Client: How does my starting nanobody sit on its target, a DUF2442 domain-containing protein from a Planctomycetaceae bacterium?

Target: MSTLTLANSPTAVEVRISDDTLTVTLADGRVVSVPISWYPRLSHALPQHRSIWEFIGRGHGIHWPELDEDISVENLLLGQPSGEGARSFSRWKQWYREKLIEQDAAANGGPAPPPGNSGVTAGTPSVS

Starting nanobody: EVQLVESGGGLVQAGGSLRLSCVASGIFRFSRVLAWYRQPPGNERDWVATINGGTPNYADSVKGRFTVSRDNAKNTLYLQMNSLEPEDTATYYCWDISTKIWGQGTLVTVSS

A model of the two together, with the target as the first chain:
């Protein structure tokens, strides 16, 4: 029995996400598309949060900061979907619901958007 | 100390077009991920578009009418809005992932 091994794991250079497909373009020119249903968190997420991703590991991984989701480019190439279990996904769904409620309250809580960090006392010592 | 400044809003008739811009104060360079949001009068803030590197994504309500783009040399984010409808009336805000700071907004009013 021979073992399939990737000699040099290529890196991702582009990510495109639709309602049903995750498509990754690799530095070597290959394009890999997988069903978004392989990743329960991506499938459940709002489109704006799916659109916010960043490369990690110099392009060997993809991170969604709004979803706390990481995907390995190597695992995509190996055809390995998410290994997330039902209990873990349920806890994540609760966390995500609370996050959405918090973001909605912040966006609609006052007559103006948050003022940003200007004028914040972040540089003022609080220890006496 | 970083401020995002939106501009280009105004009053326009339905079917018209506007181009919004967003710049950052000082020497701050925009991150890879930028977004536009809007808040209609008396309503929640809604996502409009994201540009991630050079890859755009849009809310369904604006697909085909709005185009998000960026000019890295000018450190500027843009939103081209075409075929404007009264439902597009809102204060428009830009957003940068690294600072998570909102701008002051620019008001767009679309009259019927």
């Amino acid at each position: 029995m021979s073992t399939l091994t990737l000699a040099n794991s290529p890196t991702a250079v582009e990510v495109r996400i639709s309602d049903d497909t995750l498509t990754v373009t690799l530095a070597d020119g290959r394009v890999v598309s997988v069903p978004i249903s392989w990743y329960p968190r991506l499938s459940h997420a709002l489109p704006q949060h799916r659109s916010i991703w960043e490369f990690i590991g110099r392009g060997h991984g993809i991170h969604w900061p709004e979803l706390d989701e990481d995907i390995s480019v190597e695992n995509l190439l190996l055809g390995q979907p998410s290994g997330e279990g039902a209990r873990s996904f349920s806890r994540w769904k609760q966390w995500y619901r609370e996050k959405l409620i918090e973001q909605d309250a912040a966006a609609n809580g006052g007559p103006a958007p948050p003022p940003g960090n200007s004028g914040v006392t972040a540089g003022t010592p609080s220890v006496s | 100390e970083v401020q995002l400044v939106e501009s280009g809003g105004g009053l326009v008739q339905a079917g018209g077009s506007l181009r919004l811009s967003c710049v950052a104060s000082g020497i701050f360079r925009f991150s890879r991920v930028l977004a536009w949001y809007r808040q209609p009068p008396g309503n929640e803030r809604d996502w409009v578009a994201t540009i991630n590197g050079g890859t755009p994504n849009y809310a369904d309500s604006v697909k085909g009418r709005f185009t998000v783009s960026r000019d890295n040399a000018k450190n500027t984010l843009y939103l081209q809005m075409n075929s404007l409808e009264p439902e597009d009336t809102a204060t428009y805000y830009c957003w940068d992932i690294s600072t998570k700071i909102w701008g002051q907004g620019t008001l767009v009013t679309v009259s019927s």

Consultant: Mainly against target Ser51, Ile52 and Trp53, numbering each chain sequentially rather than by an antibody scheme. In the binder's CDR2, Thr50, Asn52 and Asn57 gather around target Ser51, while Thr55 rests on target Arg16. Val33 in CDR1 and Trp95 and Ile97 in CDR3 meet target Ile52. Binder Arg32 lies against target Trp53, and framework Trp47 against target Pro47 and Gln48. All structures and outcomes here come from computation, not measurement.

Client: What does Arg32→Leu do in the binder's CDR1?

Consultant: It is predicted to be strongly deleterious compared with the reference, meaning the best design so far, here the starting one. Arginine touches target Trp53, but the leucine variant cannot be placed reliably, so it is unclear whether that contact is the reason.

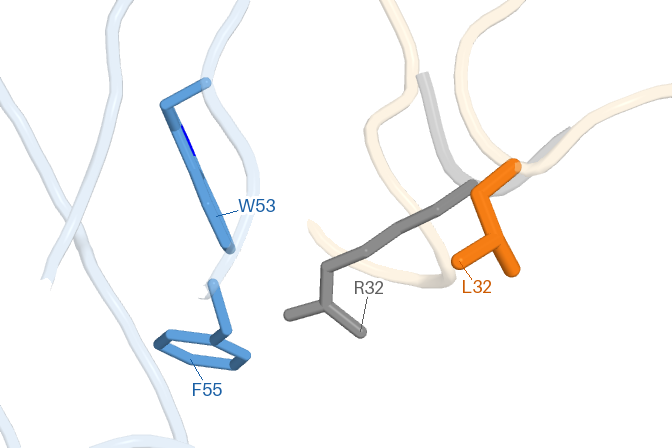
Arg32→Leu near target Trp53 and Phe55, with the old side chain gray, the new one orange and target residues blue. In every panel, a dashed line is a polar contact in that particular model; the text follows the consensus of the predictions, so the two can differ.

Client: And Asn52→Ser, in CDR2?

Consultant: The modelled interaction gets much weaker, with no dependable pose. Asparagine hydrogen-bonds to the backbone of target Ser51 and Trp53 and also leans on that tryptophan. Serine is polar too, but probably too short to reproduce those bonds.

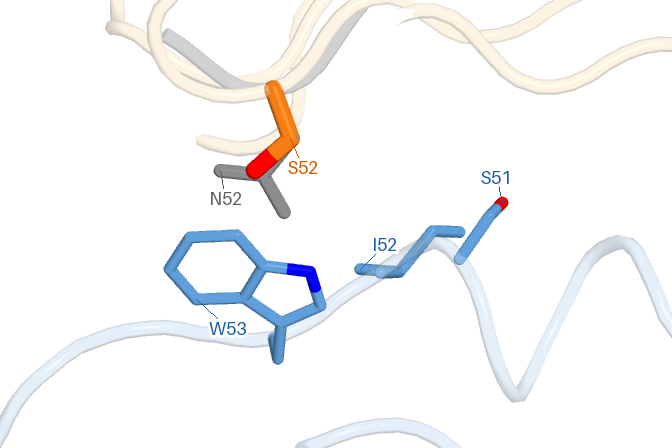
Asn52→Ser laid onto the reference pose, beside target Ser51, Ile52 and Trp53.

Client: What about Asn52→Gln?

Consultant: It is far inferior by the score, and its placement is uncertain. Glutamine keeps the amide but adds a carbon. Backbone partners have little freedom to adjust, so the extra length may misalign the hydrogen bonds.

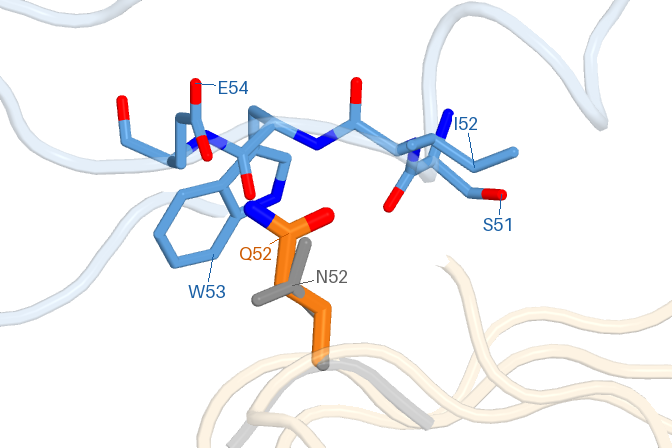
Asn52→Gln laid onto the reference pose, with target Ser51 through Glu54.

Client: How does Asn57→Leu fare?

Consultant: The prediction is strongly deleterious. Asparagine sits against target Ser51, whereas the variant finds no convincing pose. Leucine is similar in size, which suggests that polarity or shape matters here.

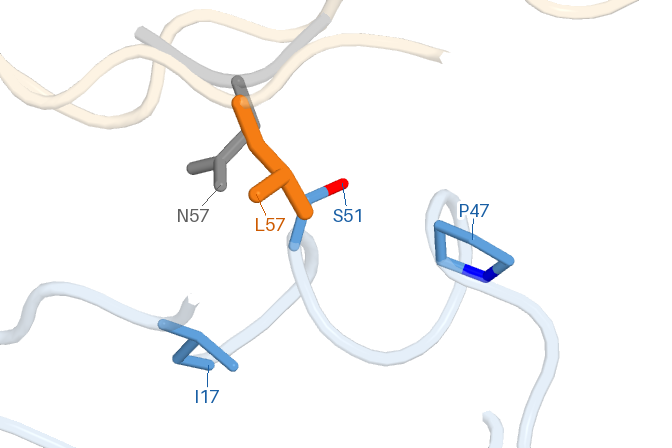
Asn57→Leu with target Ile17, Pro47 and Ser51.

Client: And Thr55→Val?

Consultant: The modelled interaction gets stronger, and this becomes the reference. Valine keeps the contact with target Arg16 and adds Glu14 on the same strand. Replacing a hydroxyl with a methyl plausibly suits the carbon stems of those charged side chains. The binder also shifts, loosening its Val33 and Ile97 from target Ile52.

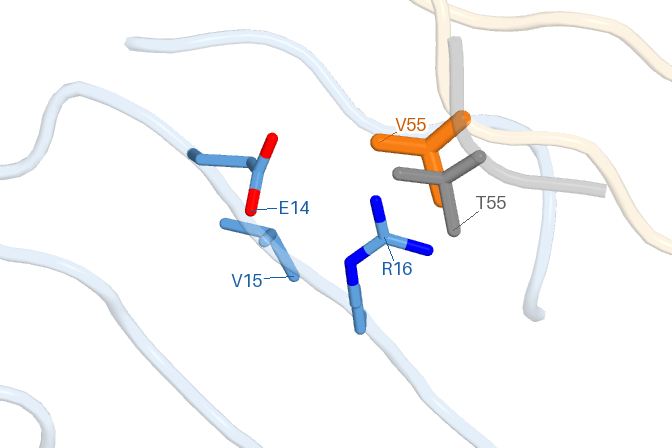
Thr55→Val with target Glu14, Val15 and Arg16.

Client: What happens with Asn52→Lys + Thr99→Ser?

Consultant: By the score, the pair is far inferior, and no reliable pose emerges. Lysine removes the amide that bonds to the target backbone, while Thr99, in the binder's CDR3, has no lasting contact to lose. Position 52 is the likelier cause, though this trial does not isolate it.

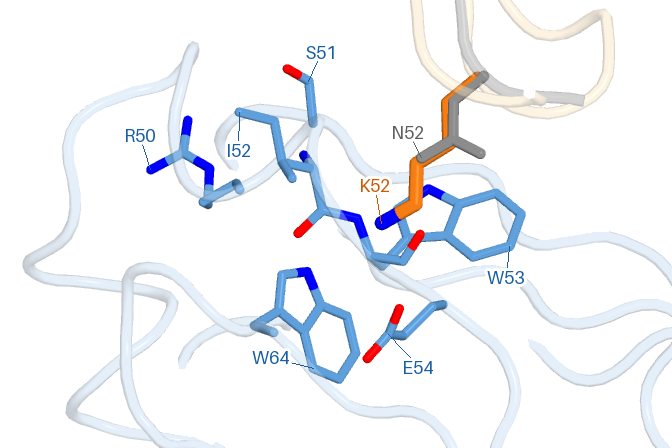
Asn52→Lys laid onto the reference pose, with target Arg50 through Glu54 and Trp64.

Client: And Asn52→Lys + Thr99→His?

Consultant: This is predicted to be strongly deleterious too, again without a clear placement. Two different residues at binder position 99 give the same outcome, pointing toward the shared lysine without proving it responsible.

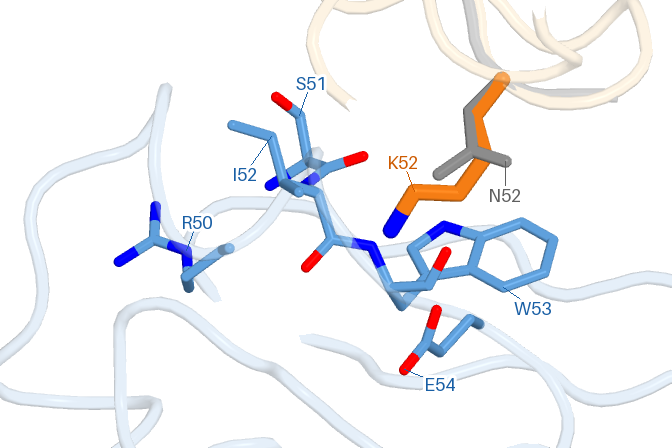
Asn52→Lys laid onto the reference pose, with target Arg50 through Glu54.

Client: What does Thr50→Ser do?

Consultant: It makes the modelled interaction much weaker and the pose uncertain. Threonine both hydrogen-bonds to target Ser51 and nestles against it. Serine keeps the hydroxyl, so the missing methyl may supply packing or hold that hydroxyl in position.

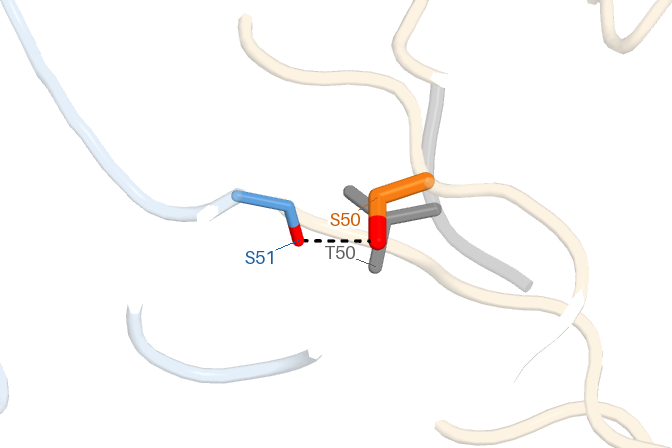
Thr50→Ser beside target Ser51.

Client: How about Ile97→His, in CDR3?

Consultant: That change is predicted to be beneficial, and joins Val55 in the reference. Isoleucine only grazes target Ile52, whereas histidine settles against it and hydrogen-bonds to target Glu66. The pose shifts, and binder Val33 regains target Ile52. A ring with polar nitrogens seems suited to this boundary between a hydrophobic residue and an acidic one.

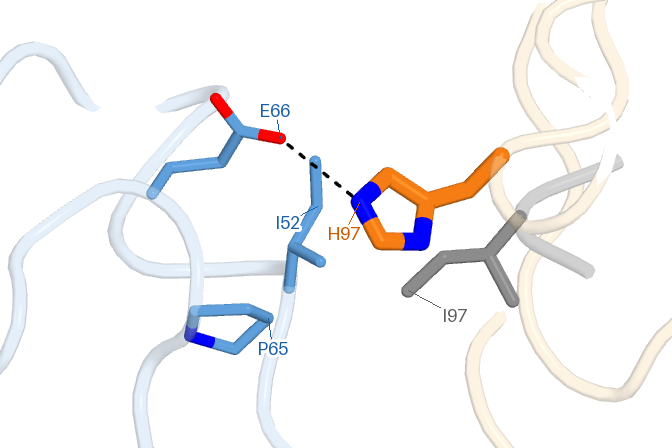
Ile97→His with target Ile52, Pro65 and Glu66.

Client: And Val33→Phe?

Consultant: It is far inferior by the score. Valine fits against target Ile52, but the phenylalanine variant has no trustworthy pose. Both are hydrophobic, so the ring may simply need more room than there is.

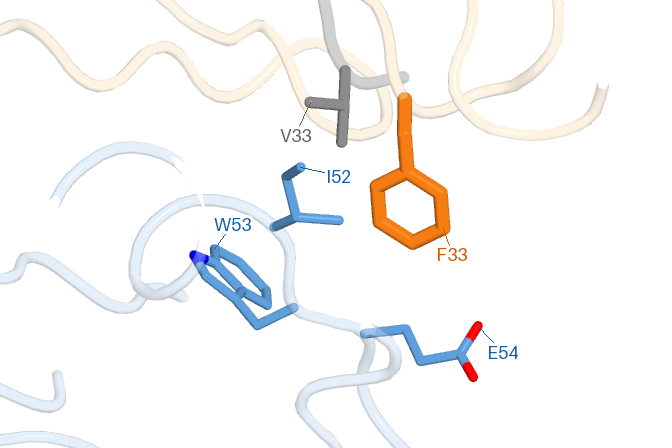
Val33→Phe with target Ile52, Trp53 and Glu54.

Client: What comes of Thr50→Gly + Val55→Trp?

Consultant: A much weaker modelled interaction, with no settled placement. Glycine removes the side chain that bonds to target Ser51, and tryptophan adds bulk where valine meets target Glu14 and Arg16. Either change or both could be responsible.

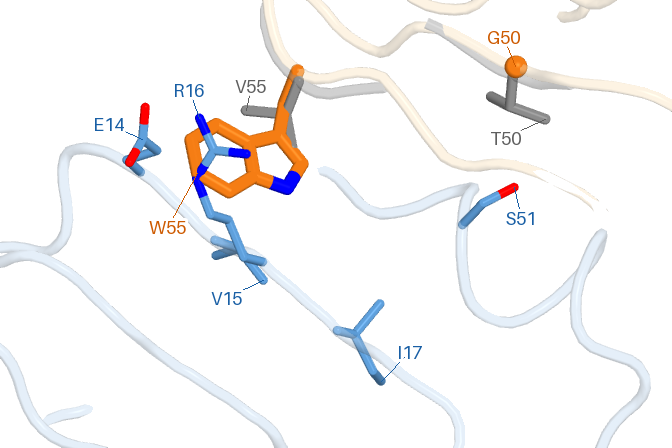
Thr50→Gly + Val55→Trp laid onto the reference pose, with target Glu14 through Ile17 and Ser51.

Client: And Thr50→Leu + Asn52→Phe?

Consultant: Together they are predicted to be strongly deleterious, leaving the pose unresolved. Neither new side chain can form the hydrogen bonds that the old pair makes to target Ser51 and Trp53. Hydrophobic bulk appears a poor substitute, although the two effects cannot be separated.

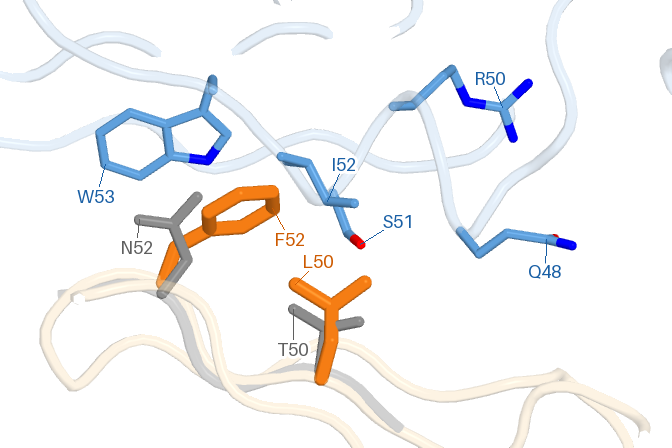
Thr50→Leu + Asn52→Phe laid onto the reference pose, with target Gln48 and Arg50 through Trp53.

Client: What about Arg32→Gln + Gly54→Asp?

Consultant: The pair is superior by the score, and both changes enter the reference. The pose shifts, position 32 gives up its contact with target Trp53, and neither the glutamine nor the aspartate in CDR2 touches the target consistently. The contacts do not explain the gain, and neither change can be credited alone. Binder Arg32 is evidently replaceable in this setting, despite the leucine result.

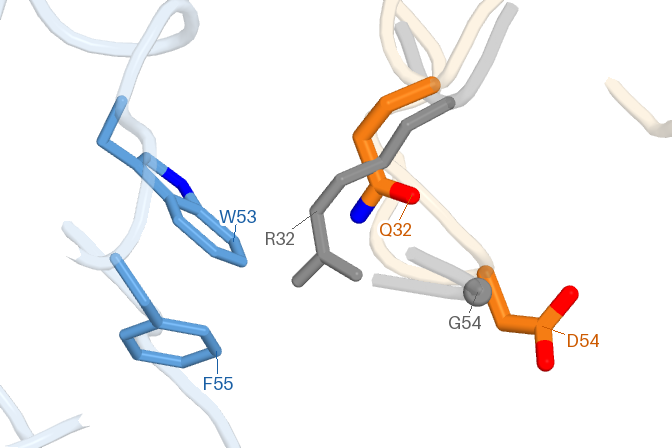
Arg32→Gln + Gly54→Asp with target Trp53 and Phe55.

Client: How does Val55→Asp compare?

Consultant: The modelled interaction gets much weaker. In the current reference, valine touches target Glu14, Arg16 and Trp53. Aspartate, in a shifted pose, keeps only the packing against Arg16 and brings its negative charge near Glu14. Repulsion and lost packing probably both contribute.

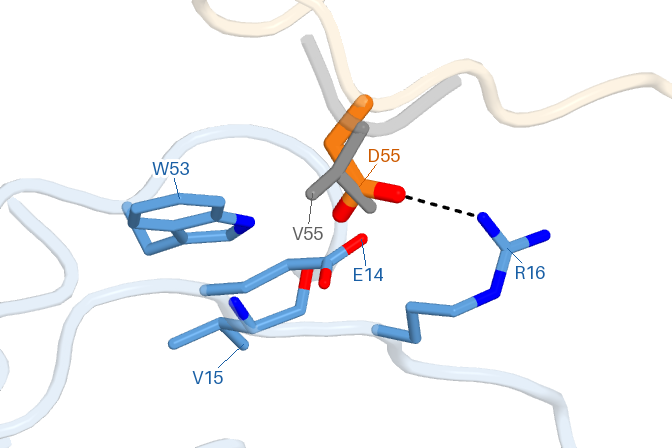
Val55→Asp with target Glu14, Val15, Arg16 and Trp53.

Client: What does Asn57→Leu do on this reference?

Consultant: It is again far inferior by the score. Here asparagine hydrogen-bonds to the backbone of target Ile17 as well as touching Ser51. With leucine the binder moves, contacting target Pro47 and Ser51 but losing that bond. The added hydrophobic contact apparently does not compensate.

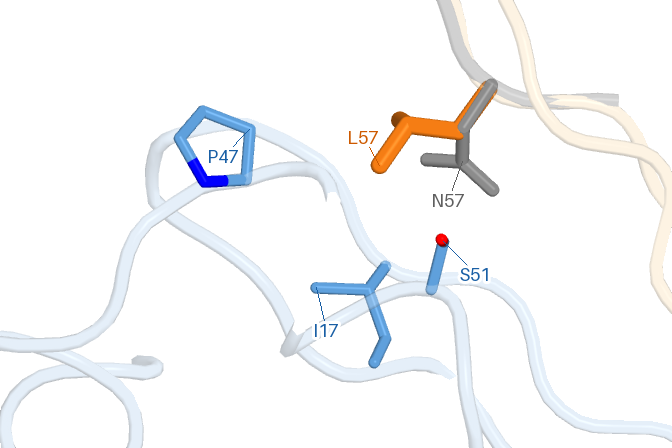
Asn57→Leu beside target Ile17, Pro47 and Ser51.

Client: And His97→Leu?

Consultant: It is predicted to be deleterious, though less severely. Leucine still meets target Ile52, but loses histidine's contact with Pro65 and hydrogen bond to Glu66. As the pose shifts, binder Lys100 loses its salt bridge to target Glu66, and binder Val55 leaves target Trp53. As with isoleucine, hydrophobic contact alone seems to offer less here.

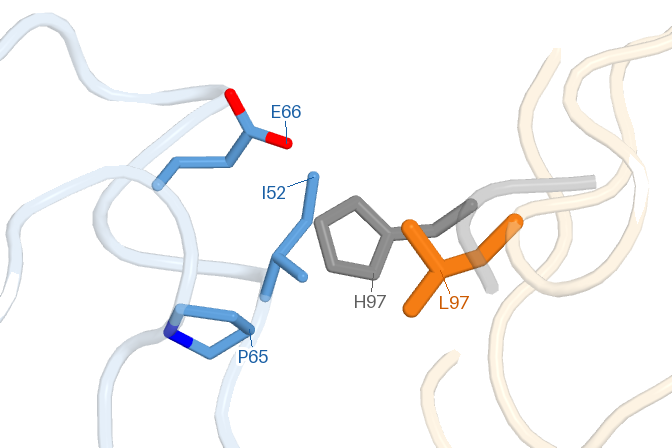
His97→Leu with target Ile52, Pro65 and Glu66.

Client: What about Val55→Trp by itself?

Consultant: The modelled interaction becomes far weaker. The binder shifts, and tryptophan keeps target Arg16 while losing valine's contacts with Glu14 and Trp53. The large ring probably cannot settle where the compact valine does.

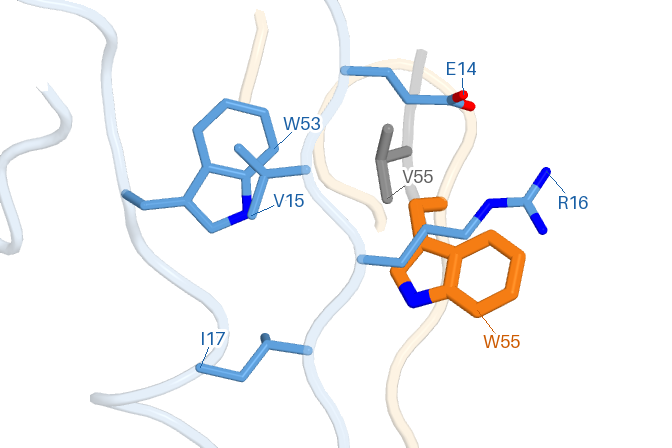
Val55→Trp with target Glu14 through Ile17 and Trp53.

Client: Which design comes out best overall?

Consultant: The one carrying Arg32→Gln + Gly54→Asp + Thr55→Val + Ile97→His. It is far superior to the start by the score, and its interface is predicted with confidence.

Final nanobody: EVQLVESGGGLVQAGGSLRLSCVASGIFRFSQVLAWYRQPPGNERDWVATINGDVPNYADSVKGRFTVSRDNAKNTLYLQMNSLEPEDTATYYCWDHSTKIWGQGTLVTVSS

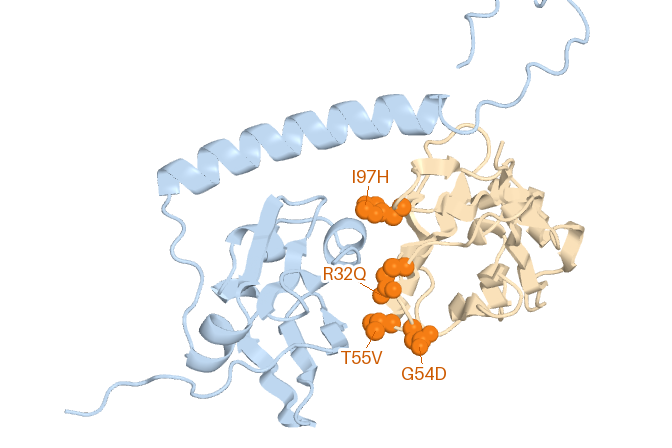
The final complex, with the target pale blue, the binder pale orange and the side chains that differ from the start as orange spheres.

Client: So what does this target want from a binder?

Consultant: The predictions favor a precisely sized polar core in CDR2: Thr50 bonding to target Ser51, Asn52 to the backbone of target Ser51 and Trp53, and Asn57 to the backbone of target Ile17. Around it they favor compact hydrophobic side chains, with Val33 on target Ile52 and Val55 against target Glu14, Arg16 and Trp53. At binder position 97 they prefer histidine, which both packs and hydrogen-bonds to target Glu66.

Binder Trp47, Trp95 and Lys100 also make contacts, but no trial tests them, and binder Gln32 and Asp54 are supported only as a pair. The predictions argue against resizing Thr50 or Asn52 even modestly, large aromatic rings at 33 or 55, negative charge at 55 beside target Glu14, and leucine at 32, 57 or 97.